# Nanobody variants against a MafI family immunity protein

A lysine on one of the target's helices was the landmark of this site: in the starting model, the nanobody's CDR3 loop met it with backbone hydrogen bonds, a salt bridge and an aromatic ring. The target was a MafI family immunity protein from Cyanophyceae, possibly a single domain of it.

Target sequence: MIDSKSVVDALNSALLSVCESLTESQIATIKEYIYVGEWGLALETLCSFLYEEDVNISHKSYKLIEQAGERLTIDNNTWKILESQIKV

Starting nanobody (VHH): QVQLQESGGGLVQAGGSLRLSCAASGSISSHNVMGWYRQAPGKQRELVAAISSRGFTNYANSVKGRFTISRDNAANTVYLQMNSLKPEDTAVYYCNVHVFLSLFRDEDYWGQGTQVTVSS

Co-folded model of the target and the binder:
Amino acid sequence: MIDSKSVVDALNSALLSVCESLTESQIATIKEYIYVGEWGLALETLCSFLYEEDVNISHKSYKLIEQAGERLTIDNNTWKILESQIKV
Amino acid sequence: QVQLQESGGGLVQAGGSLRLSCAASGSISSHNVMGWYRQAPGKQRELVAAISSRGFTNYANSVKGRFTISRDNAANTVYLQMNSLKPEDTAVYYCNVHVFLSLFRDEDYWGQGTQVTVSS
């Protein structure tokens, strides 16, 4: 309820910050996982899409993804693979 | 245009079991969550259980361990196995399909509802 809103808001912010680099199918996959409460899987899948597509992401986008991961208290290796893809 | 047909409701004594089914007809995007909601008289409709297209589930705390949601993607059908039923489970149960179309466009479809009555 209240705790779920905080996590969902963080995930949606991260998704919105990179959505232009994703297909509609990829976006729908992430939204589906958020909706059903698979928040760790949502973030892992988002990071995998960005990694596999070799998406250049802004520093701001990386921080939003990191913030979502920290709220989920999951292994930071989930998103740290994207450090090499941050725009300089 | 998705049409939902629920079945399986009825009257059962406490401790008993029922199995609800809901078949969806029409064209449905592969990105969807199917679920069951319930509404008791004088109360708001509440989520009972949901299942993603990939089989991931979410349950209301009040039904965990007693209810199991499942789906058959080939048949576009969702099921709710309700065990250890209690009088407080008495409600109209509604099938729902939430479809994800794009970043800002989702669609919701609802069944007409099926009555579940659990007598003490």

Every structure and effect described here was computed from a predicted interface, not measured. Residues are numbered sequentially along each chain, without an antibody scheme, which makes that lysine target K31. Each variant was made from and compared with the baseline, the best design up to that point.

## 1. L103F

Binder L103, in CDR3, lay against target C19 and I27, and its backbone hydrogen-bonded to target K31. When L103F was evaluated, it was predicted to bind more strongly than the starting design, and it became the baseline.

The phenylalanine kept the backbone bond and the I27 contact, and reached target L15 and L16 in place of C19. The larger ring probably covered this hydrophobic patch more fully.

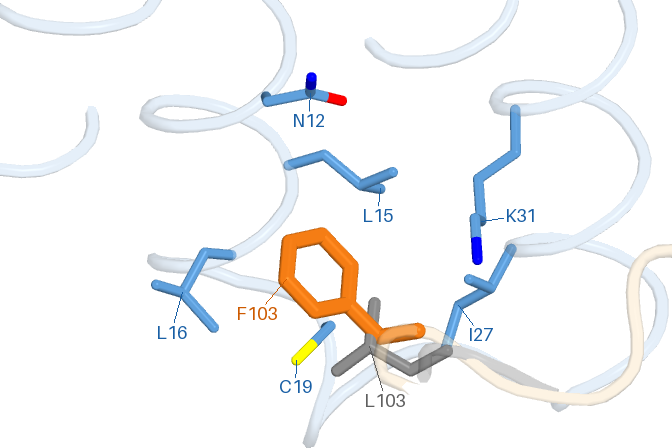
L103F, with the old side chain in gray, the new one in orange, and target N12, L15, L16, C19, I27 and K31 in blue. The close-ups each come from a single predicted structure, whose polar contacts are dashed; a bond that most other predictions lack is treated as absent in the text.

## 2. N32S

Binder N32, in CDR1, only grazed target E32. With N32S introduced, the predicted affinity held about steady, and the swap was not kept.

Serine was just as marginal a neighbor to E32, which suggests that neither small polar side chain contributed much.

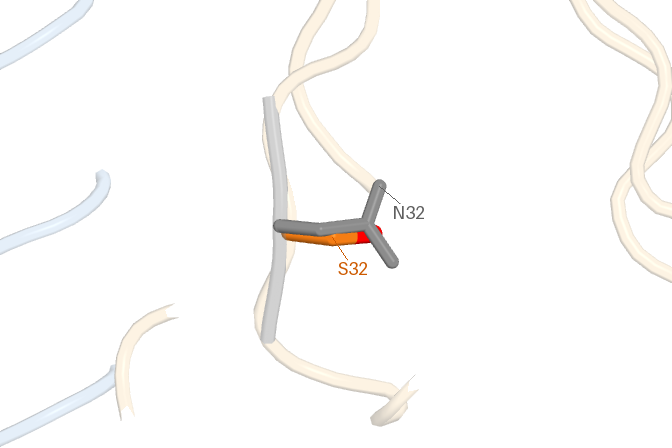
N32S, with no target residue near enough to draw.

## 3. H31N

Binder H31, in CDR1, hydrogen-bonded to target S25 and rested on S25, A28 and T29. Against the target, H31N made for a better predicted binder and joined L103F in the baseline.

Asparagine gave up S25, stayed on A28 and hydrogen-bonded to T29. A compact neutral amide may have fitted this helix surface more comfortably than the histidine ring.

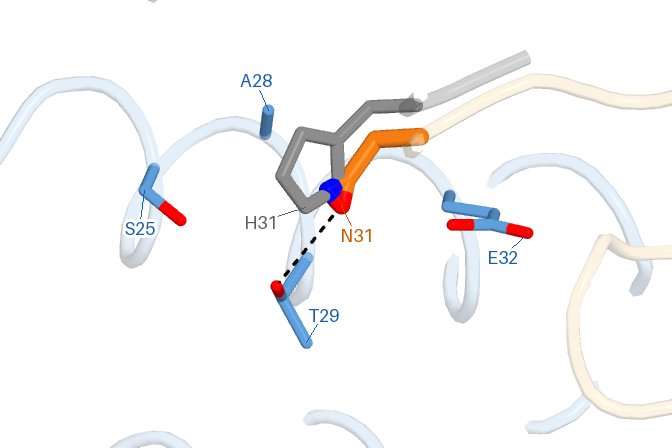
H31N beside target S25, A28, T29 and E32.

## 4. F56Y/F103L

Binder F56, in CDR2, sat against target Y33, E38 and L41, while binder F103 covered target L15, L16 and I27. The prediction for F56Y/F103L placed it below the baseline, and both swaps were dropped.

Tyrosine kept the same partners, and binder N58 gained a hydrogen bond to the backbone of target V36. Leucine touched target L15, C19 and I27, but neither it nor binder F104 reached L16. Undoing the first swap could explain the decline, so the tyrosine's own effect remained unknown.

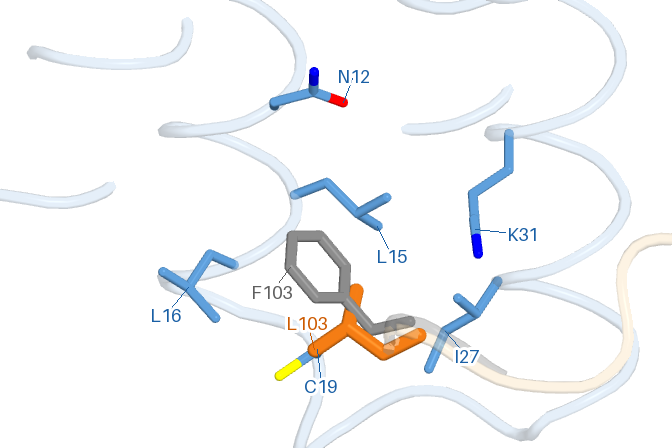
F103L among target N12, L15, L16, C19, I27 and K31.

## 5. F100I

Binder F100, in CDR3, spanned target A28, K31, E32 and Y35. With F100I, the nanobody was expected to bind less tightly, so F100 stayed.

Isoleucine retained those partners except Y35, and binder N31 lost its hydrogen bond to target T29. The shorter, branched side chain apparently could not stretch along the helix to meet the tyrosine ring.

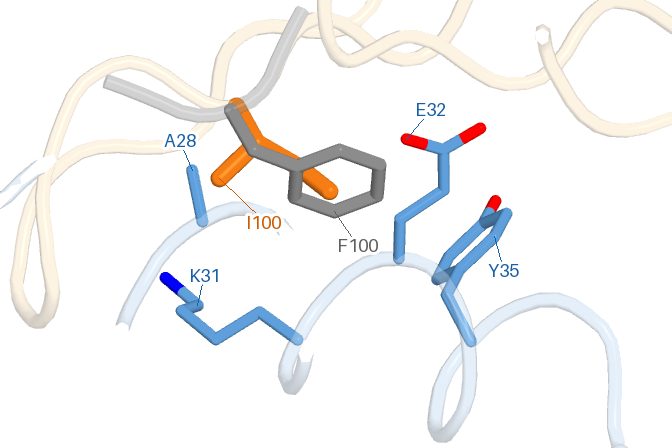
F100I against target A28, K31, E32 and Y35.

## 6. F103E

The ring of binder F103 lay on target L15, L16 and I27. On evaluation, F103E was predicted to bind far more weakly than the baseline and was discarded.

Glutamate kept I27 and the backbone bond to target K31 but left both leucines, and the bond from binder N31 to target T29 disappeared. The likely cost was placing a charge, which favors water, on a nonpolar surface that the ring had covered.

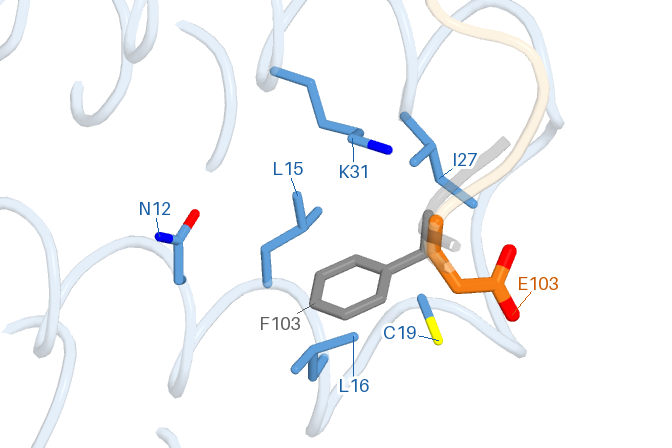
F103E with target N12, L15, L16, C19, I27 and K31.

## 7. T57I

Binder T57, in CDR2, made only glancing contact with target V36. With T57I introduced, the modelled affinity was essentially unchanged, and the baseline stood.

Isoleucine found no consistent partner. Nearby, binder S52 gained a hydrogen bond to target E32 and lost touch with V36. Position 57 seemed too peripheral for the added hydrophobicity to matter.

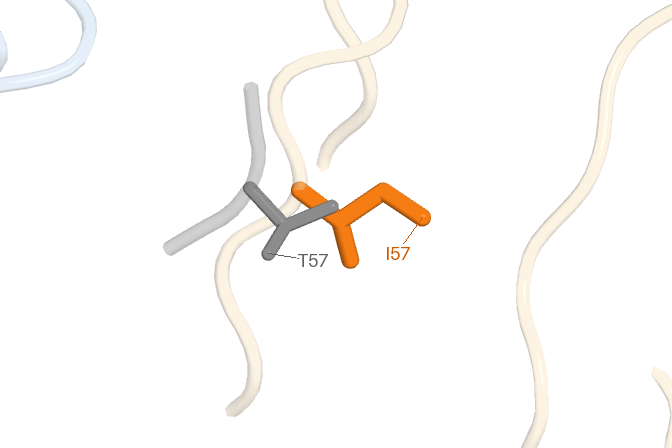
T57I, with no target residue within drawing range.

## 8. F103N/R105W

Binder F103 occupied the target's L15, L16 and I27 patch, whereas binder R105, also in CDR3, just brushed target K31. Against the target, F103N/R105W made for a much worse predicted binder, and neither swap was retained.

Asparagine made no stable contact, and tryptophan remained at the fringe of K31. Binder S102 traded its backbone bond to K31 for a hydrogen bond to target E24, and binder N31 lost its bond to target T29. Removing the hydrophobic anchor plausibly let the loop shift, although tryptophan may have contributed.

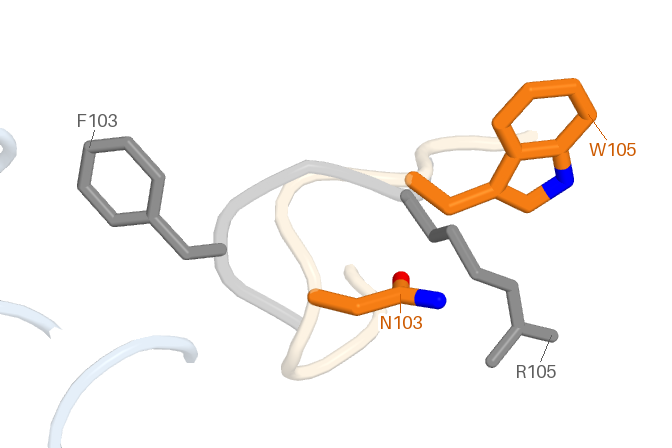
F103N/R105W, with the old binder overlaid on the new pose and no target residue close enough to draw.

## 9. V33H/F100W

Binder V33, in CDR1, touched target Y35, as did binder F100, which also met target A28, K31 and E32. The computed result for V33H/F100W placed it far below the baseline, which was retained.

The variant could not be positioned reliably on the target, so no contacts explained the result. Enlarging both neighbors of Y35 might have crowded it, but that was conjecture.

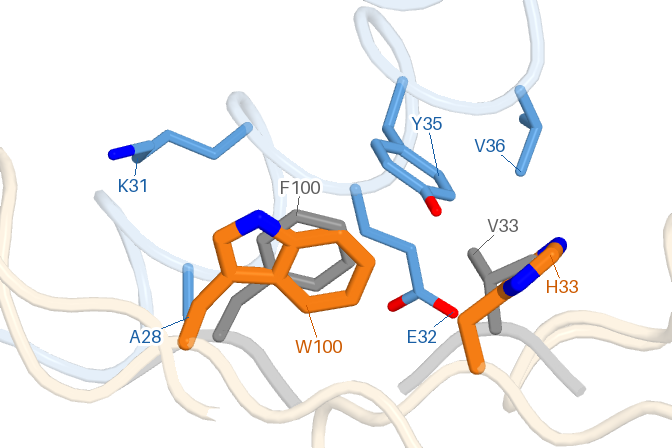
V33H/F100W with target A28, K31, E32, Y35 and V36.

## 10. H98I/R105W

In CDR3, binder H98 leaned on target Y35, and binder R105 scarcely reached target K31. With H98I/R105W, binding was expected to be less tight, and the pair was set aside.

Isoleucine still met Y35, while tryptophan had no lasting partner. Target V36 gained contacts with binder A50, F56 and N58 and lost binder S52, and binder N31 came away from target A28 and T29. This suggested that the nanobody had shifted on the helix, though neither swap could be singled out.

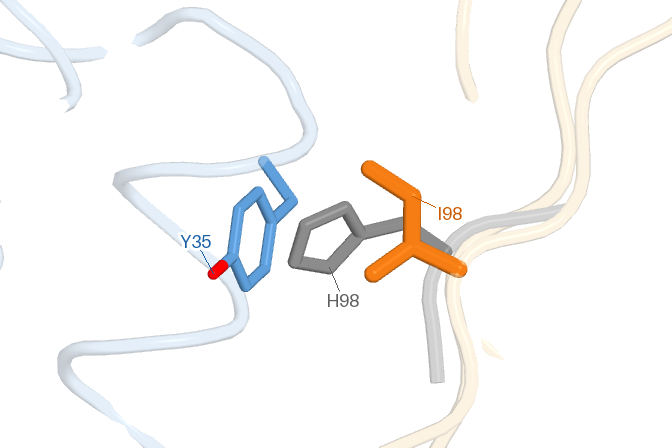
H98I beside target Y35, with the old binder overlaid on the new pose.

## 11. S52A/F103S

Binder S52, in CDR2, contacted target E32 and V36, and binder F103 rested on target L15, L16 and I27. Once evaluated, S52A/F103S was predicted to bind much more weakly than the baseline and went no further.

Alanine preserved the contacts at position 52. Serine at 103 held I27 and the backbone bond to target K31 but lost both leucines. Binder H98 gained a hydrogen bond to target Y35, while binder N31 lost its bond to target T29. The resemblance to F103E pointed to the uncovered leucines, without clearing S52A.

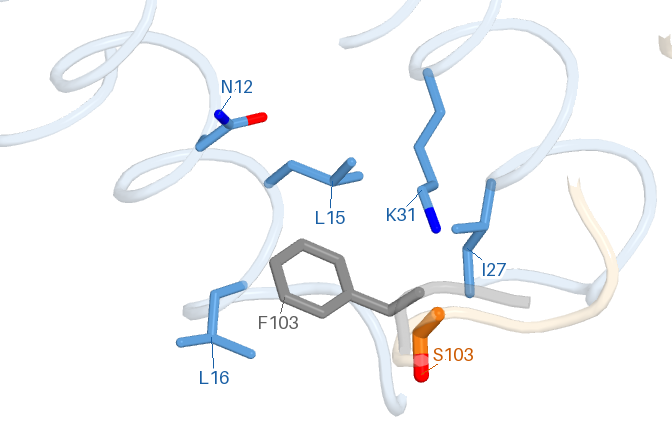
F103S near target N12, L15, L16, I27 and K31.

## 12. N32M/S53E

Binder S53, in CDR2, hydrogen-bonded to target E32 through both backbone and side chain, while binder N32 hardly touched that glutamate. With N32M/S53E introduced, the predicted affinity fell sharply, and the baseline was unchanged.

Methionine had no regular contact, and the new glutamate lost the serine's bonds to E32. Contacts also rearranged around target T29, Y35 and V36. Replacing a hydroxyl donor with a carboxylate facing another carboxylate was the likeliest cause, though the swaps were not tested separately.

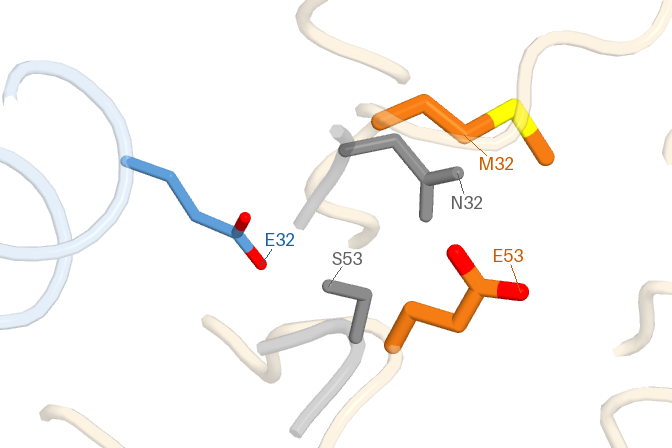
N32M/S53E around target E32.

## 13. F100I/F103I

Binder F100 lay across target A28, K31, E32 and Y35, and binder F103 across target L15, L16 and I27. Modelling of F100I/F103I placed it below the baseline, so both rings stayed.

Binder I100 again missed Y35, and binder N31 lost its bond to target T29. Binder I103 touched target L15, C19 and I27 and kept the backbone bond to K31, but missed L16. The decline was milder than in variants with a polar residue at 103, which hinted that a nonpolar side chain there preserved part of the ring's role.

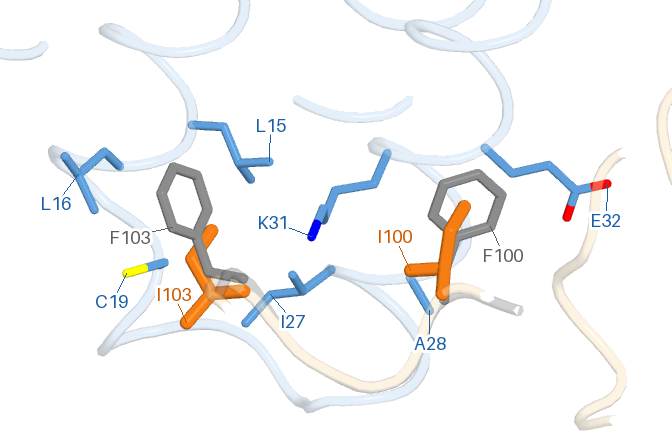
F100I/F103I with target L15, L16, C19, I27, A28, K31 and E32.

## 14. N31D

Binder N31 touched target A28 and hydrogen-bonded to target T29. With N31D, the nanobody was expected to bind less tightly, and asparagine was kept.

Aspartate stayed on A28, but lost the T29 bond and brought its negative charge close to target E32. Binder F103 also left target I27, and binder S52 exchanged its contact with target V36 for a bond to E32. Since aspartate and asparagine are nearly the same shape, repulsion and the missing amide donor were the probable reasons.

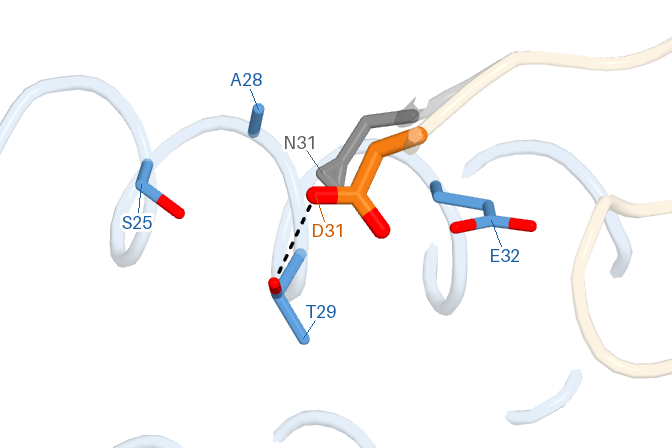
N31D next to target S25, A28, T29 and E32.

## 15. S102E

Binder S102, in CDR3, sat against target E24, with its backbone bonded to target K31. When evaluated, S102E was predicted to bind far more weakly than the baseline and was rejected.

Glutamate remained against E24, but the backbone bond to K31 was gone. So were binder F103's contact with target I27 and binder N31's bond to target T29. A longer, acidic side chain beside E24 probably pushed the loop out of position.

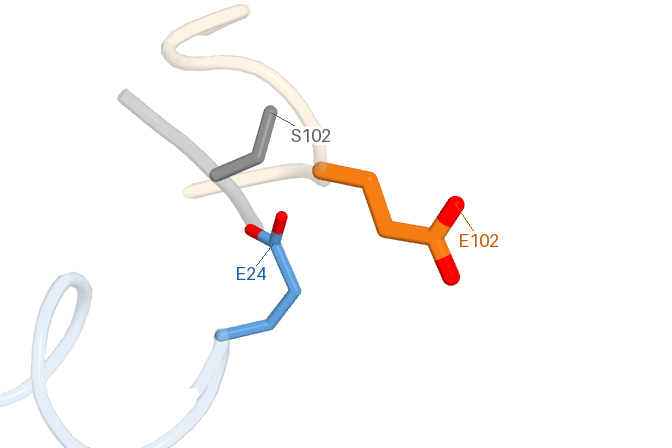
S102E beside target E24.

## 16. L101P/S102N

Binder L101, in CDR3, only skimmed target E24, while binder S102 touched E24 and bonded through its backbone to target K31. On evaluation, L101P/S102N was predicted to bind more strongly than the baseline, and both swaps were carried forward.

Proline likewise hardly met E24, and asparagine left it while keeping the K31 bond. New hydrogen bonds joined the backbone of binder R105 to K31 and binder H98 to target Y35, although binder F103 lost target I27. Proline restricts the backbone and may have favored a useful loop shape, but the gain belonged to the pair.

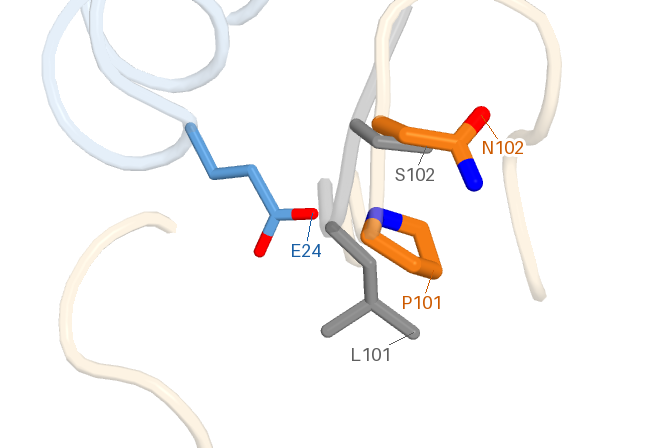
L101P/S102N near target E24.

## 17. P101K

Binder P101 had only a faint contact with target E24. With P101K introduced, the computed affinity fell steeply, so proline stayed.

Lysine formed no salt bridge with E24 and remained at its edge. The bonds from binder H98 to target Y35 and from binder R105 to target K31 vanished, though binder N31 gained a bond to target E32. Position 101 therefore seemed to act through loop shape, whether because proline helped, lysine hurt, or both.

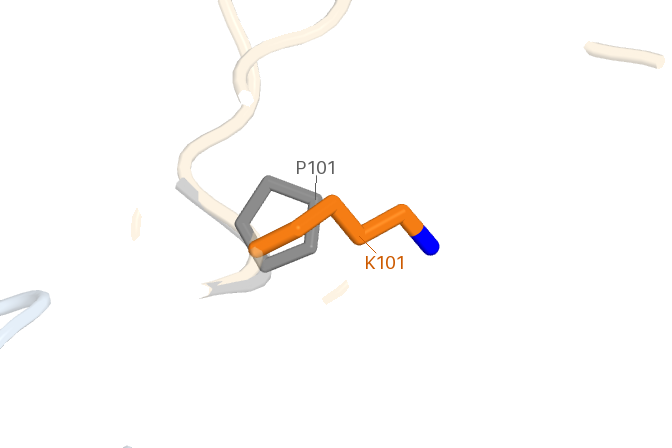
P101K, with no target residue close enough to appear.

## The final design

The best design carried H31N/L101P/S102N/L103F. It was predicted to bind far better than the starting nanobody, and its interface was modelled with confidence.

Final sequence: QVQLQESGGGLVQAGGSLRLSCAASGSISSNNVMGWYRQAPGKQRELVAAISSRGFTNYANSVKGRFTISRDNAANTVYLQMNSLKPEDTAVYYCNVHVFPNFFRDEDYWGQGTQVTVSS

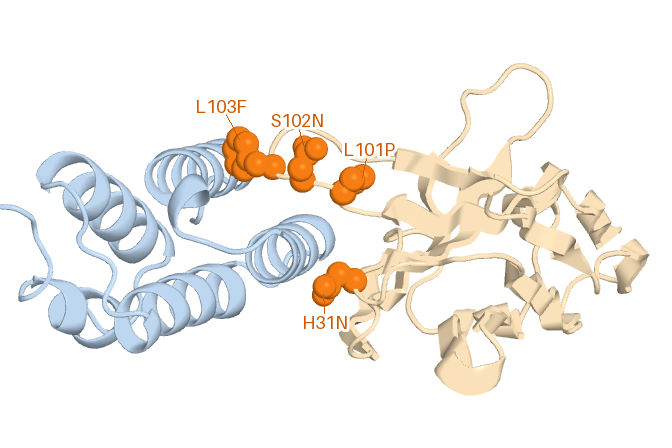
The whole final complex, with the target in pale blue, the binder in pale orange and the side chains that differ from the start as orange spheres.

## What this target wants from a binder

The predictions favored phenylalanine at binder positions 100 and 103, the first reaching along the helix to target Y35 and the second covering target L15 and L16, with binder F104 alongside. They also favored a CDR3 that gathered around target K31, using the backbones of binder N102, F103 and R105 and a salt bridge from binder D106. That arrangement came with proline at 101 paired with asparagine at 102.

At binder position 31, neutral asparagine did best, although its bond to target T29 came and went and was absent from the final model. Binder S53 supplied a small hydrogen-bond donor to target E32, and binder R54 a salt bridge. Binder V33, F56 and H98 completed the contacts around target Y33 and Y35, but none of these supporting residues was varied alone.

The predictions argued against acidic side chains at binder positions 31 and 102, and probably 53, all close to target glutamates. They also disfavored charged or polar residues at 103, isoleucine at 100, lysine at 101, and enlarging 33 and 100 together. The single swaps at peripheral positions 32 and 57 made little difference.